# Side-chain changes in a minibinder against a Synergistales cupin

The target was a cupin domain-containing protein from Synergistales, possibly represented here by a single domain.

Target sequence: MTILKQSSEGVTRENMKGGSGKATFYYVPIPDDDGAITMASRIELEPSASIGFHEHSDDEEVYAIVSGKGVFTDGTTETEVNPGDILLTRKGMSHSLKNTGNSKLVFFAVIAKK

Starting binder, 88 residues: MSIKEQAIKAVEELFKKINKEELAEKILKEAEEAEEKKGPSFFLSYLLNVLDDFQDKSKNKEDIRKIKKGMQFLNYLALAEQKEEKNQ

Computed backbone of the complex, before any changes:
């Protein structure tokens, strides 16, 4: 059994994946091994900020919405998302997420290869 | 060394290790331009975004690992920069 703790301090990045505004990442120290899980992080988007539209060519990603509200798109459909929603992007698909609320949009992201 | 100088050195070393030395100079110049146009936080943010893109497009497991380590160091520098701003 392995228990991992996310970073206690967040790293703020600007214009993630070609998006806008600030995203703060509290990374989980995923071991650099042959496991399928390659990234995990709590992410906080400031109001109006976004993770830009990008493709997952060789992996899949889950966003689990913790608080706030936003709009998720796969390039053809835009869907409002709320706390408790699980957003899945399969290999070969693209996505973006924008904070459309007045508070931080908080979500947890996990990337799995293969 | 300043935070910016450490970031420059780390990027130069990383791109040498992945056999793309010629790209480091261009990328560092672009990061400087981003900083000049958009503010101090954009030097490191630009570098991290570029490395993220290289990691996303790489098919070489060794290069992916080296880029990941480079990004971890740049994240550490970004956090140090944020702490300096809060203490002012």
């Amino acid at each position: 059994m392995t228990i991992l703790k996310q970073s206690s301090e967040g790293v703020t990045r600007e214009n993630m994946k070609g998006g806008s505004g600030k995203a703060t990442f509290y990374y989980v120290p995923i071991p650099d091994d042959d496991g399928a899980i390659t990234m995990a992080s709590r992410i906080e988007l400031e109001p109006s900020a976004s993770i830009g539209f990008h493709e997952h060519s060789d992996d899949e990603e889950v966003y689990a919405i913790v608080s706030g509200k936003g709009v998720f798109t796969d390039g053809t459909t835009e869907t409002e998302v709320n706390p408790g929603d699980i957003l899945l992007t399969r290999k070969g698909m693209s996505h973006s997420l924008k904070n459309t609320g007045n508070s931080k949009l908080v979500f947890f992201a996990v990337i799995a290869k293969k | 060394m300043s935070i910016k100088e450490q970031a420059i050195k780390a990027v130069e070393e990383l791109f040498k290790k992945i056999n793309k030395e010629e790209l480091a100079e261009k990328i560092l110049k672009e990061a400087e331009e981003a900083e000049e146009k958009k503010g101090p936080s954009f030097f490191l943010s630009y570098l991290l975004n570029v490395l993220d893109d290289f990691q996303d497009k790489s098919k070489n497991k060794e290069d992916i690992r080296k880029i990941k380590k480079g990004m971890q160091f740049l994240n550490y520098l970004a956090l140090a920069e944020q702490k300096e701003e809060k203490n002012q």

The site centred on the target strand from Val11 to Glu14 and its flanking loops. Binder helix 3 initially lay along target Arg13 to Lys17, while helix 4 met Glu9 to Thr12.

All structures and reported effects on binding came from computation, not experiment. Each trial was built on and compared with the best design so far, termed the reference. Changes always refer to binder residues.

## Trial 1: N75F and K83Y

The prediction for N75F with K83Y was much weaker binding. In helix 4, Asn75 had rested against target Val11, and Lys83 had formed a salt bridge with target Glu9. The variant could not be placed reliably on the target. Crowding by the aromatic rings was a possible cause, and both changes were discarded.

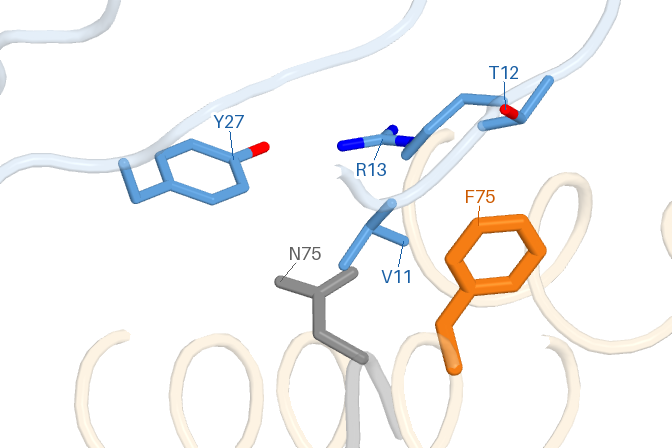
N75F laid onto the earlier pose near target Val11, Thr12, Arg13 and Tyr27, with the old side chain gray, the new one orange and target residues blue. In every panel, a dashed line is a polar contact in that particular model; the text counts only contacts that most of the models share.

## Trial 2: S41G, K59D and R65H

In the computational screen, these changes were predicted to weaken binding. Glycine removed the hydrogen bond from Ser41, in helix 3, to target Glu14, while loop position 59 stayed out of steady contact. Binder His65 and Lys69 both engaged target Asp32, apparently without making up the deficit. The reference was retained.

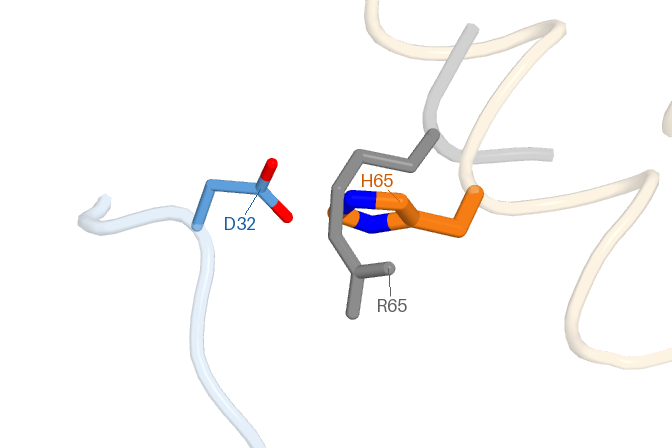
R65H beside target Asp32.

## Trial 3: K38H

K38H amounted to a neutral change for predicted binding. Lys38, in helix 2, had only grazed target Asn15, and histidine made no lasting contact, so little seemed to be at stake. It was not adopted.

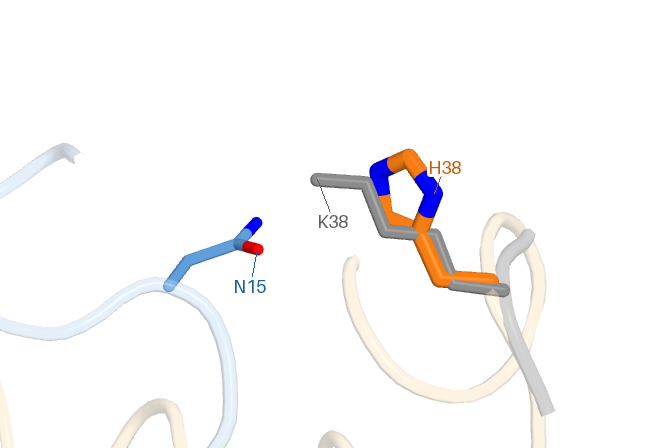
K38H near target Asn15.

## Trial 4: L48A, D52N and R65S

Modelled binding strength for this variant seemed level with the reference. Ala48 still touched target Arg13, but Asn52 gave up the salt bridge to target Lys17. New hydrogen bonds, from Ser65 to target Asp32 and from Asn75 to target Arg13, may have offset the losses. The reference stood.

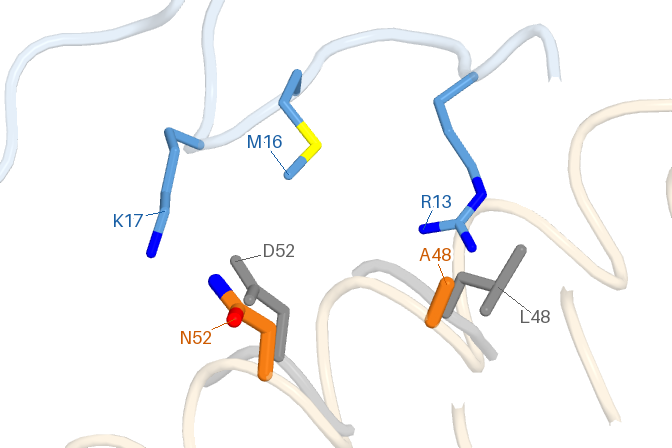
D52N and L48A with target Arg13, Met16 and Lys17.

## Trial 5: D52E, D56V and Q82N

Here the computed call was a steep fall in binding. Asp52 and Asp56 of helix 3 had both paired with target Lys17, and Gln82 of helix 4 had hydrogen-bonded to the target backbone at Gly10 and Thr12. No dependable complex emerged. Altered reach at 52 and 82, or lost charge at 56, could have been responsible, and the set was rejected.

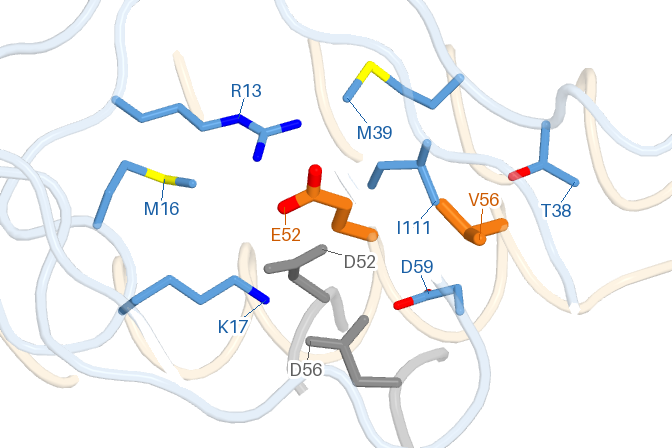
D52E and D56V among target residues including Arg13, Lys17 and Asp59.

## Trial 6: F42H, S45G and K83M

The screen predicted that these changes would weaken binding. His42 still lay against target Glu14, but Gly45 lost serine's hydrogen bond to that residue's backbone, and Met83 could not pair with target Glu9. The binder shifted, bringing Ser41 to target Val11 and Thr12. Glycine, which lacks a hydroxyl and destabilizes helices, may have loosened the fit. Nothing was carried forward.

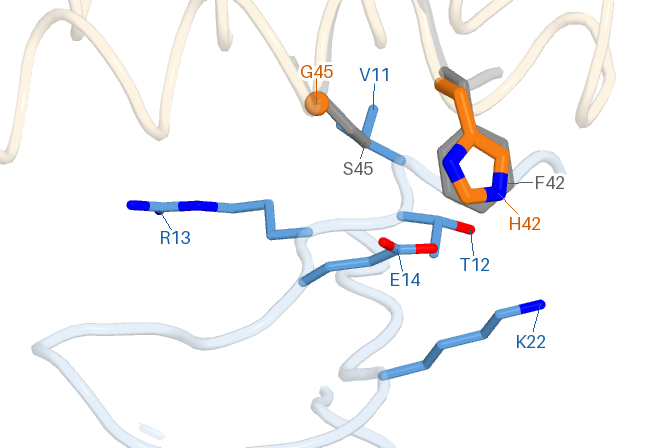
F42H and S45G near target Val11 to Glu14, with the old binder laid onto the new pose.

## Trial 7: I64F

I64F represented an upgrade to predicted binding. Ile64, in helix 4, had made no steady contact, whereas the larger phenylalanine reached target Thr38 and Lys113. Its ring probably covered the nonpolar parts of those residues. Elsewhere, binder Asp52 switched its salt bridge from target Lys17 to Arg13, and Lys69 paired with target Asp32. This variant became the reference.

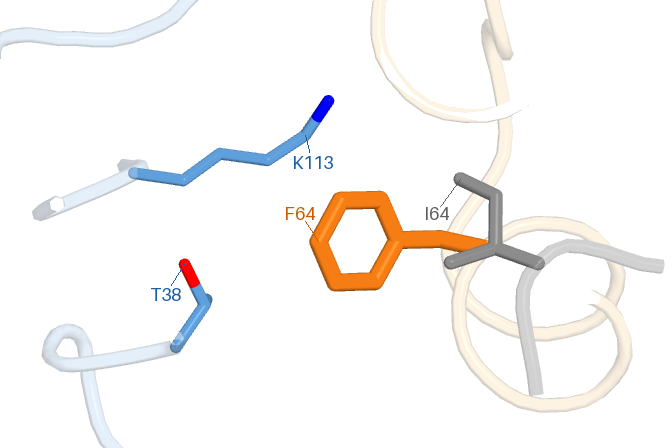
I64F with target Thr38 and Lys113.

## Trial 8: D52Y, K61R and Q82H

Predicted binding for this variant appeared far lower than for the reference. The rings replaced Asp52, which had paired with target Arg13, and Gln82, which had gripped the target backbone at Gly10 and Thr12. Lys61 had been only marginally involved. With no trustworthy pose, the loss could not be assigned to one change, and the set was dropped.

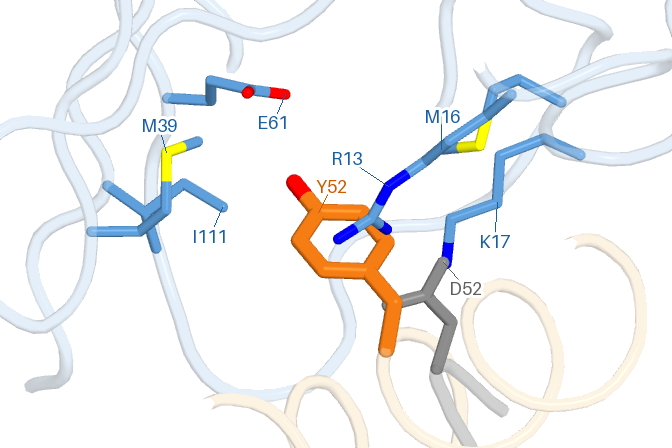
D52Y among target residues including Arg13, Met16 and Lys17.

## Trial 9: N49D, D56H and N75A

The computed verdict on these changes was stronger binding. In helix 3, Asp49 turned asparagine's hydrogen bond with target Arg13 into a salt bridge and also contacted target Met16 and Lys17. Binder Asp56 had paired with target Lys17 but sat close to target Asp59. Histidine removed that likely repulsion, hydrogen-bonded to Asp59 and nestled against the target's own His56. Ala75 touched target Val11, where asparagine had by then met Tyr27. All three changes entered the reference.

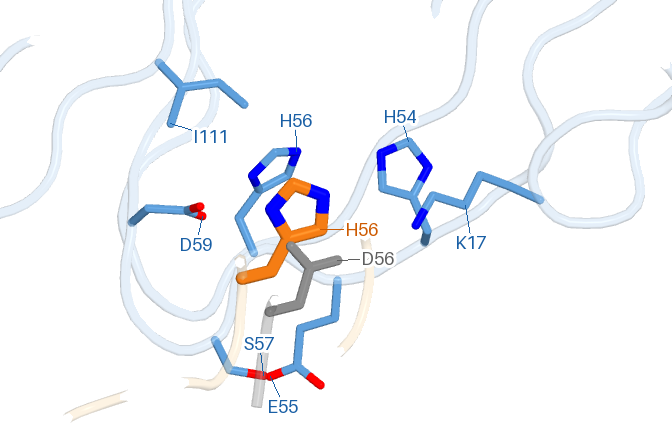
D56H with target residues including Lys17, His56, Ser57 and Asp59.

## Trial 10: S58T, K61R and A78V

In the screen, this combination was predicted to strengthen binding. Thr58 preserved the binder loop's backbone hydrogen bond to target Lys113. In helix 4, Arg61 lay against target Asp34, which lysine had scarcely reached, and hydrogen-bonded to the backbone of target Gly35. Val78 offered target Val11 more nonpolar surface than alanine had. Either new contact could have helped, and the variant became the reference.

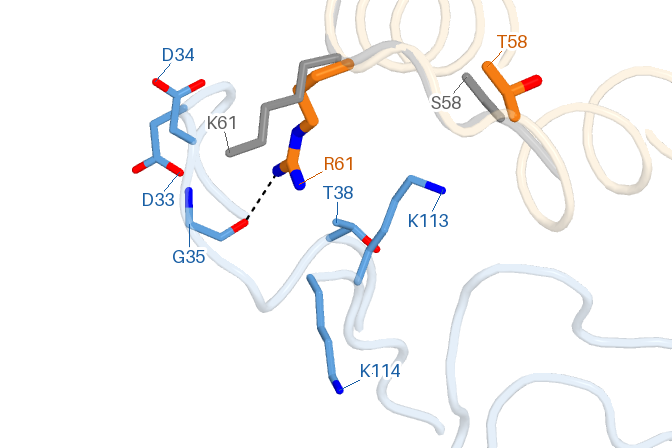
K61R and S58T with target residues including Asp34, Gly35 and Lys113.

## Trial 11: K38L and S41N

This pair was best regarded as neutral for modelled binding. Leu38 remained at the fringe of target Asn15, and Asn41 took over serine's hydrogen bond to target Glu14, suggesting that either small polar side chain could serve. The reference was unchanged.

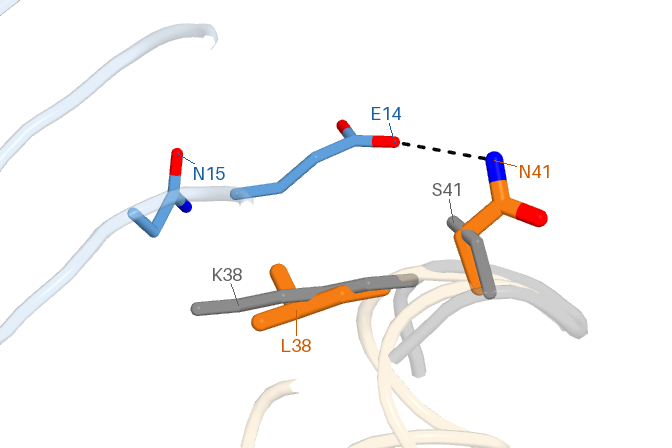
S41N and K38L beside target Glu14 and Asn15.

## Trial 12: L48D

Binding strength for L48D was modelled as much lower than for the reference. Leucine had lain against target Arg13, and aspartate formed a salt bridge with it. However, binder Asp49 and Asp52 lost their own bridges to that arginine, and Ser45 lost its bond to the backbone of target Glu14. The extra carboxylate apparently competed with its neighbours for an already satisfied partner. Leucine was kept.

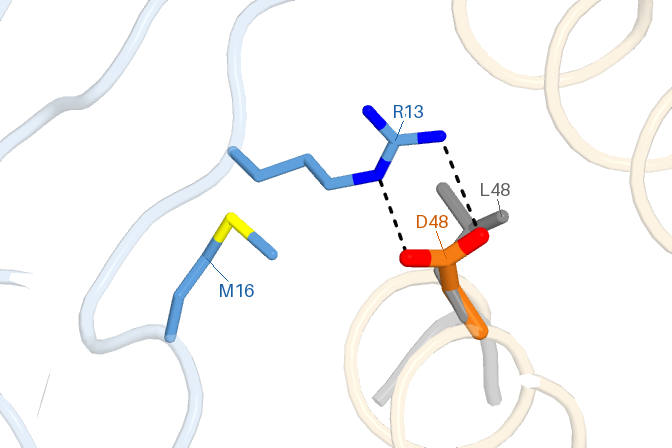
L48D with target Arg13 and Met16.

## Trial 13: L48F, F64M and A75I

The forecast for these changes was a large drop in binding. Met64 still met target Thr38 and Lys113, and Ile75 touched target Tyr27 as well as Val11. Phe48 extended from target Arg13 to Met16, while the Arg13 salt bridges with binder Asp49 and Asp52 again disappeared. The ring may have displaced the arginine, although it was not tested alone. The set was discarded.

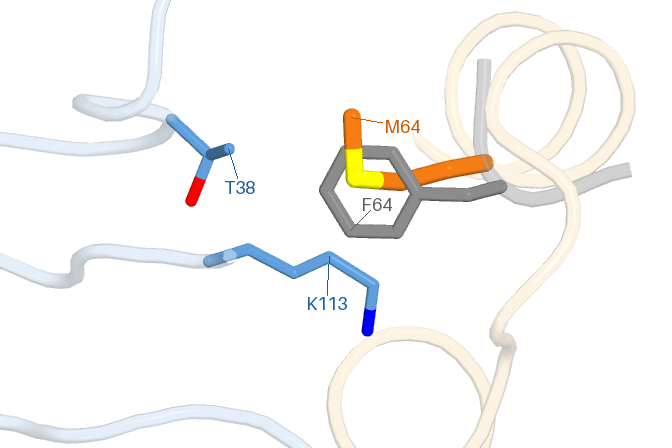
F64M with target Thr38 and Lys113.

## Trial 14: R65K

The screen predicted that R65K would leave binding essentially unchanged. Arg65, in helix 4, had bridged target Asp32 and Asp34, and lysine held only Asp34. A positive charge beside this acidic loop seemed sufficient. Arginine stayed in the reference.

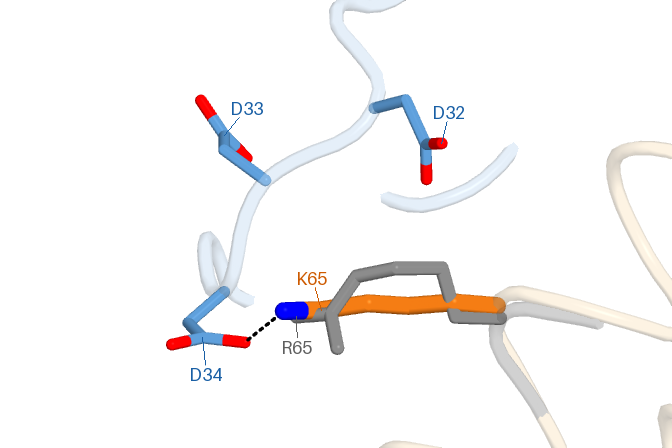
R65K beside target Asp32, Asp33 and Asp34.

## Trial 15: D49N and L79I

This pair counted as a downgrade to predicted binding. Ile79 kept leucine's contacts with target Glu9 and Val11. Asn49, in contrast, reduced the salt bridge with target Arg13 to a hydrogen bond and let go of target Met16 and Lys17. Binder His56 also lost contacts with target His56 and Asp58. The missing charge was the likelier cause, and neither change was kept.

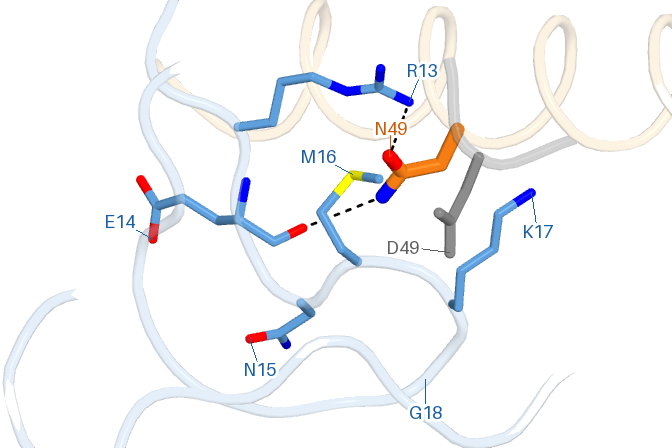
D49N along target Arg13 to Gly18.

## Trial 16: K69H and A75I

Computed binding for this variant seemed comparable to the reference. His69 replaced a salt bridge to target Asp32 with a hydrogen bond and close contact, and Ile75 met target Tyr27 instead of Val11. Tolerance of isoleucine here suggested that L48F or F64M had caused the loss in trial 13. The reference stood.

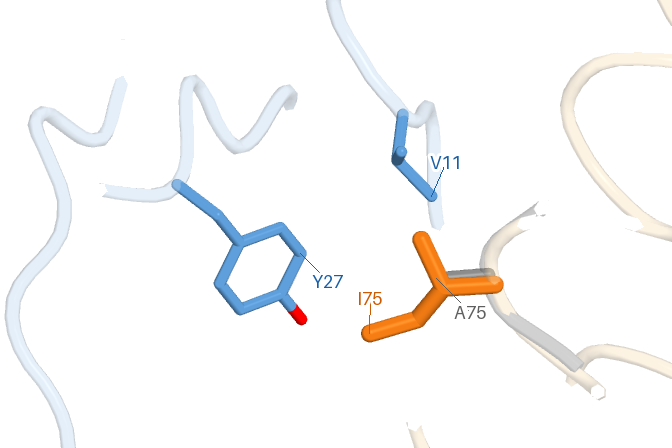
A75I with target Val11 and Tyr27.

## Trial 17: S41M and R61E

For these changes, the computed call was weaker binding. Met41 lost the hydrogen bond to target Glu14, and Glu61 lost arginine's contacts with target Asp34 and Gly35. The aspartate-rich target loop would be expected to repel glutamate, but either change could have contributed. Both were rejected.

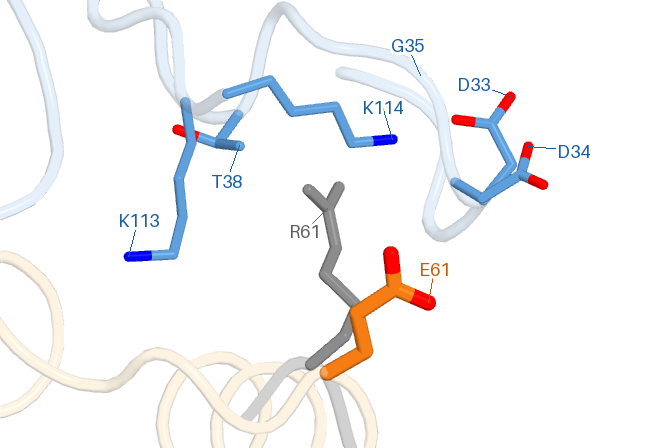
R61E with target residues including Asp33, Asp34 and Gly35.

## Trial 18: K83E

In the screen, K83E was predicted to have little effect on binding. The charge reversal abolished the salt bridge to target Glu9, implying that this pair, near the end of helix 4, contributed little. The change was not adopted.

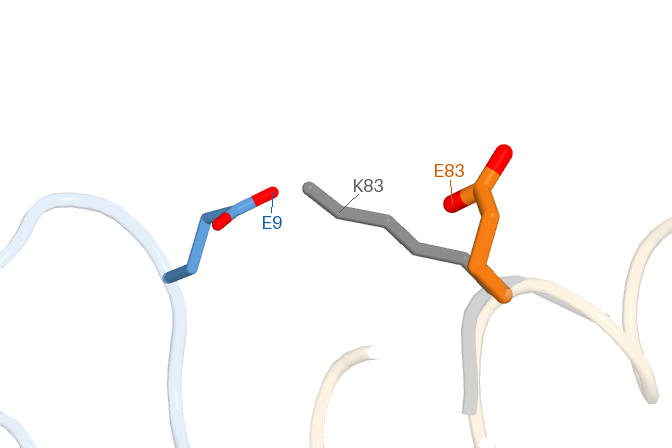
K83E near target Glu9.

## Trial 19: Q55M and K83R

This pair was an improvement in modelled binding. Gln55, in helix 3, had only skimmed target Asp59 and Lys113, whereas Met55 hydrogen-bonded to Lys113 through its backbone. Arg83 maintained the salt bridge to target Glu9. Binder Lys68 gained a bond to the backbone of target Ile30, while Lys69 released target Asp32. These small shifts did not clearly explain the gain. Both changes were retained.

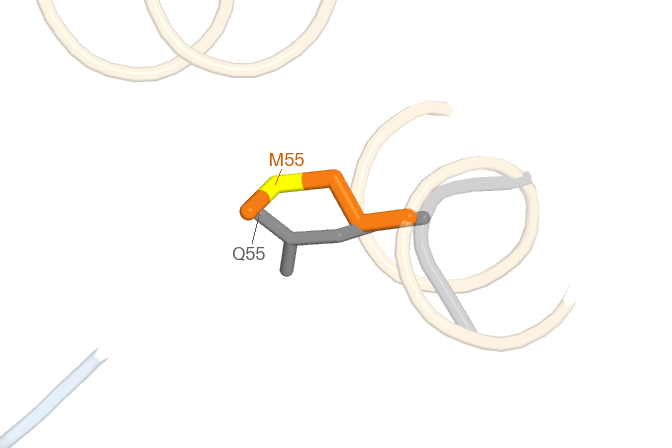
Q55M, with no target residue close enough to be drawn.

## The final design

The trial 19 variant was the best overall. It had a confidently modelled interface and was predicted to bind far better than the start, carrying N49D, Q55M, D56H, S58T, K61R, I64F, N75A, A78V and K83R.

Final binder: MSIKEQAIKAVEELFKKINKEELAEKILKEAEEAEEKKGPSFFLSYLLDVLDDFMHKTKNREDFRKIKKGMQFLAYLVLAEQREEKNQ

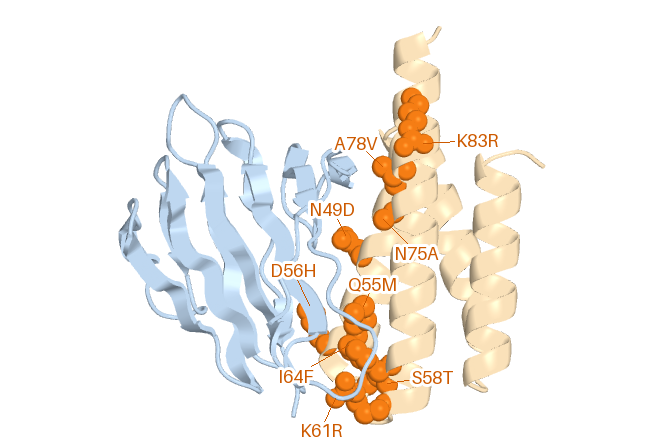
The final complex, with the target pale blue, the binder pale orange and side chains differing from the start as orange spheres.

## What the predictions favored

On helix 3, the predictions favored aspartates at binder positions 49 and 52 facing target Arg13 and Lys17, with leucine beside them at 48. Small hydrogen-bonding side chains at 41 and 45 suited target Glu14, and histidine at 56 suited target Asp59.

On helix 4, phenylalanine at 64 against target Thr38 and Lys113 gave the only predicted gain isolated to one change. Arginine at 61 and a positive charge at 65 complemented the acidic target loop from Asp32 to Asp34. Aliphatic residues at 75, 78 and 79 covered target Val11, while Gln82 held the neighbouring target backbone. Positions 38 and 83 tolerated quite different side chains.

The clearest thing to avoid was an additional acid at 48, where a new salt bridge came at the expense of existing ones. On the less certain evidence of combined changes, the predictions also disfavored aromatic rings at 48, 52 and 75, glycine at 41 or 45, loss of charge at 49, an acid at 61, and replacement of Gln82.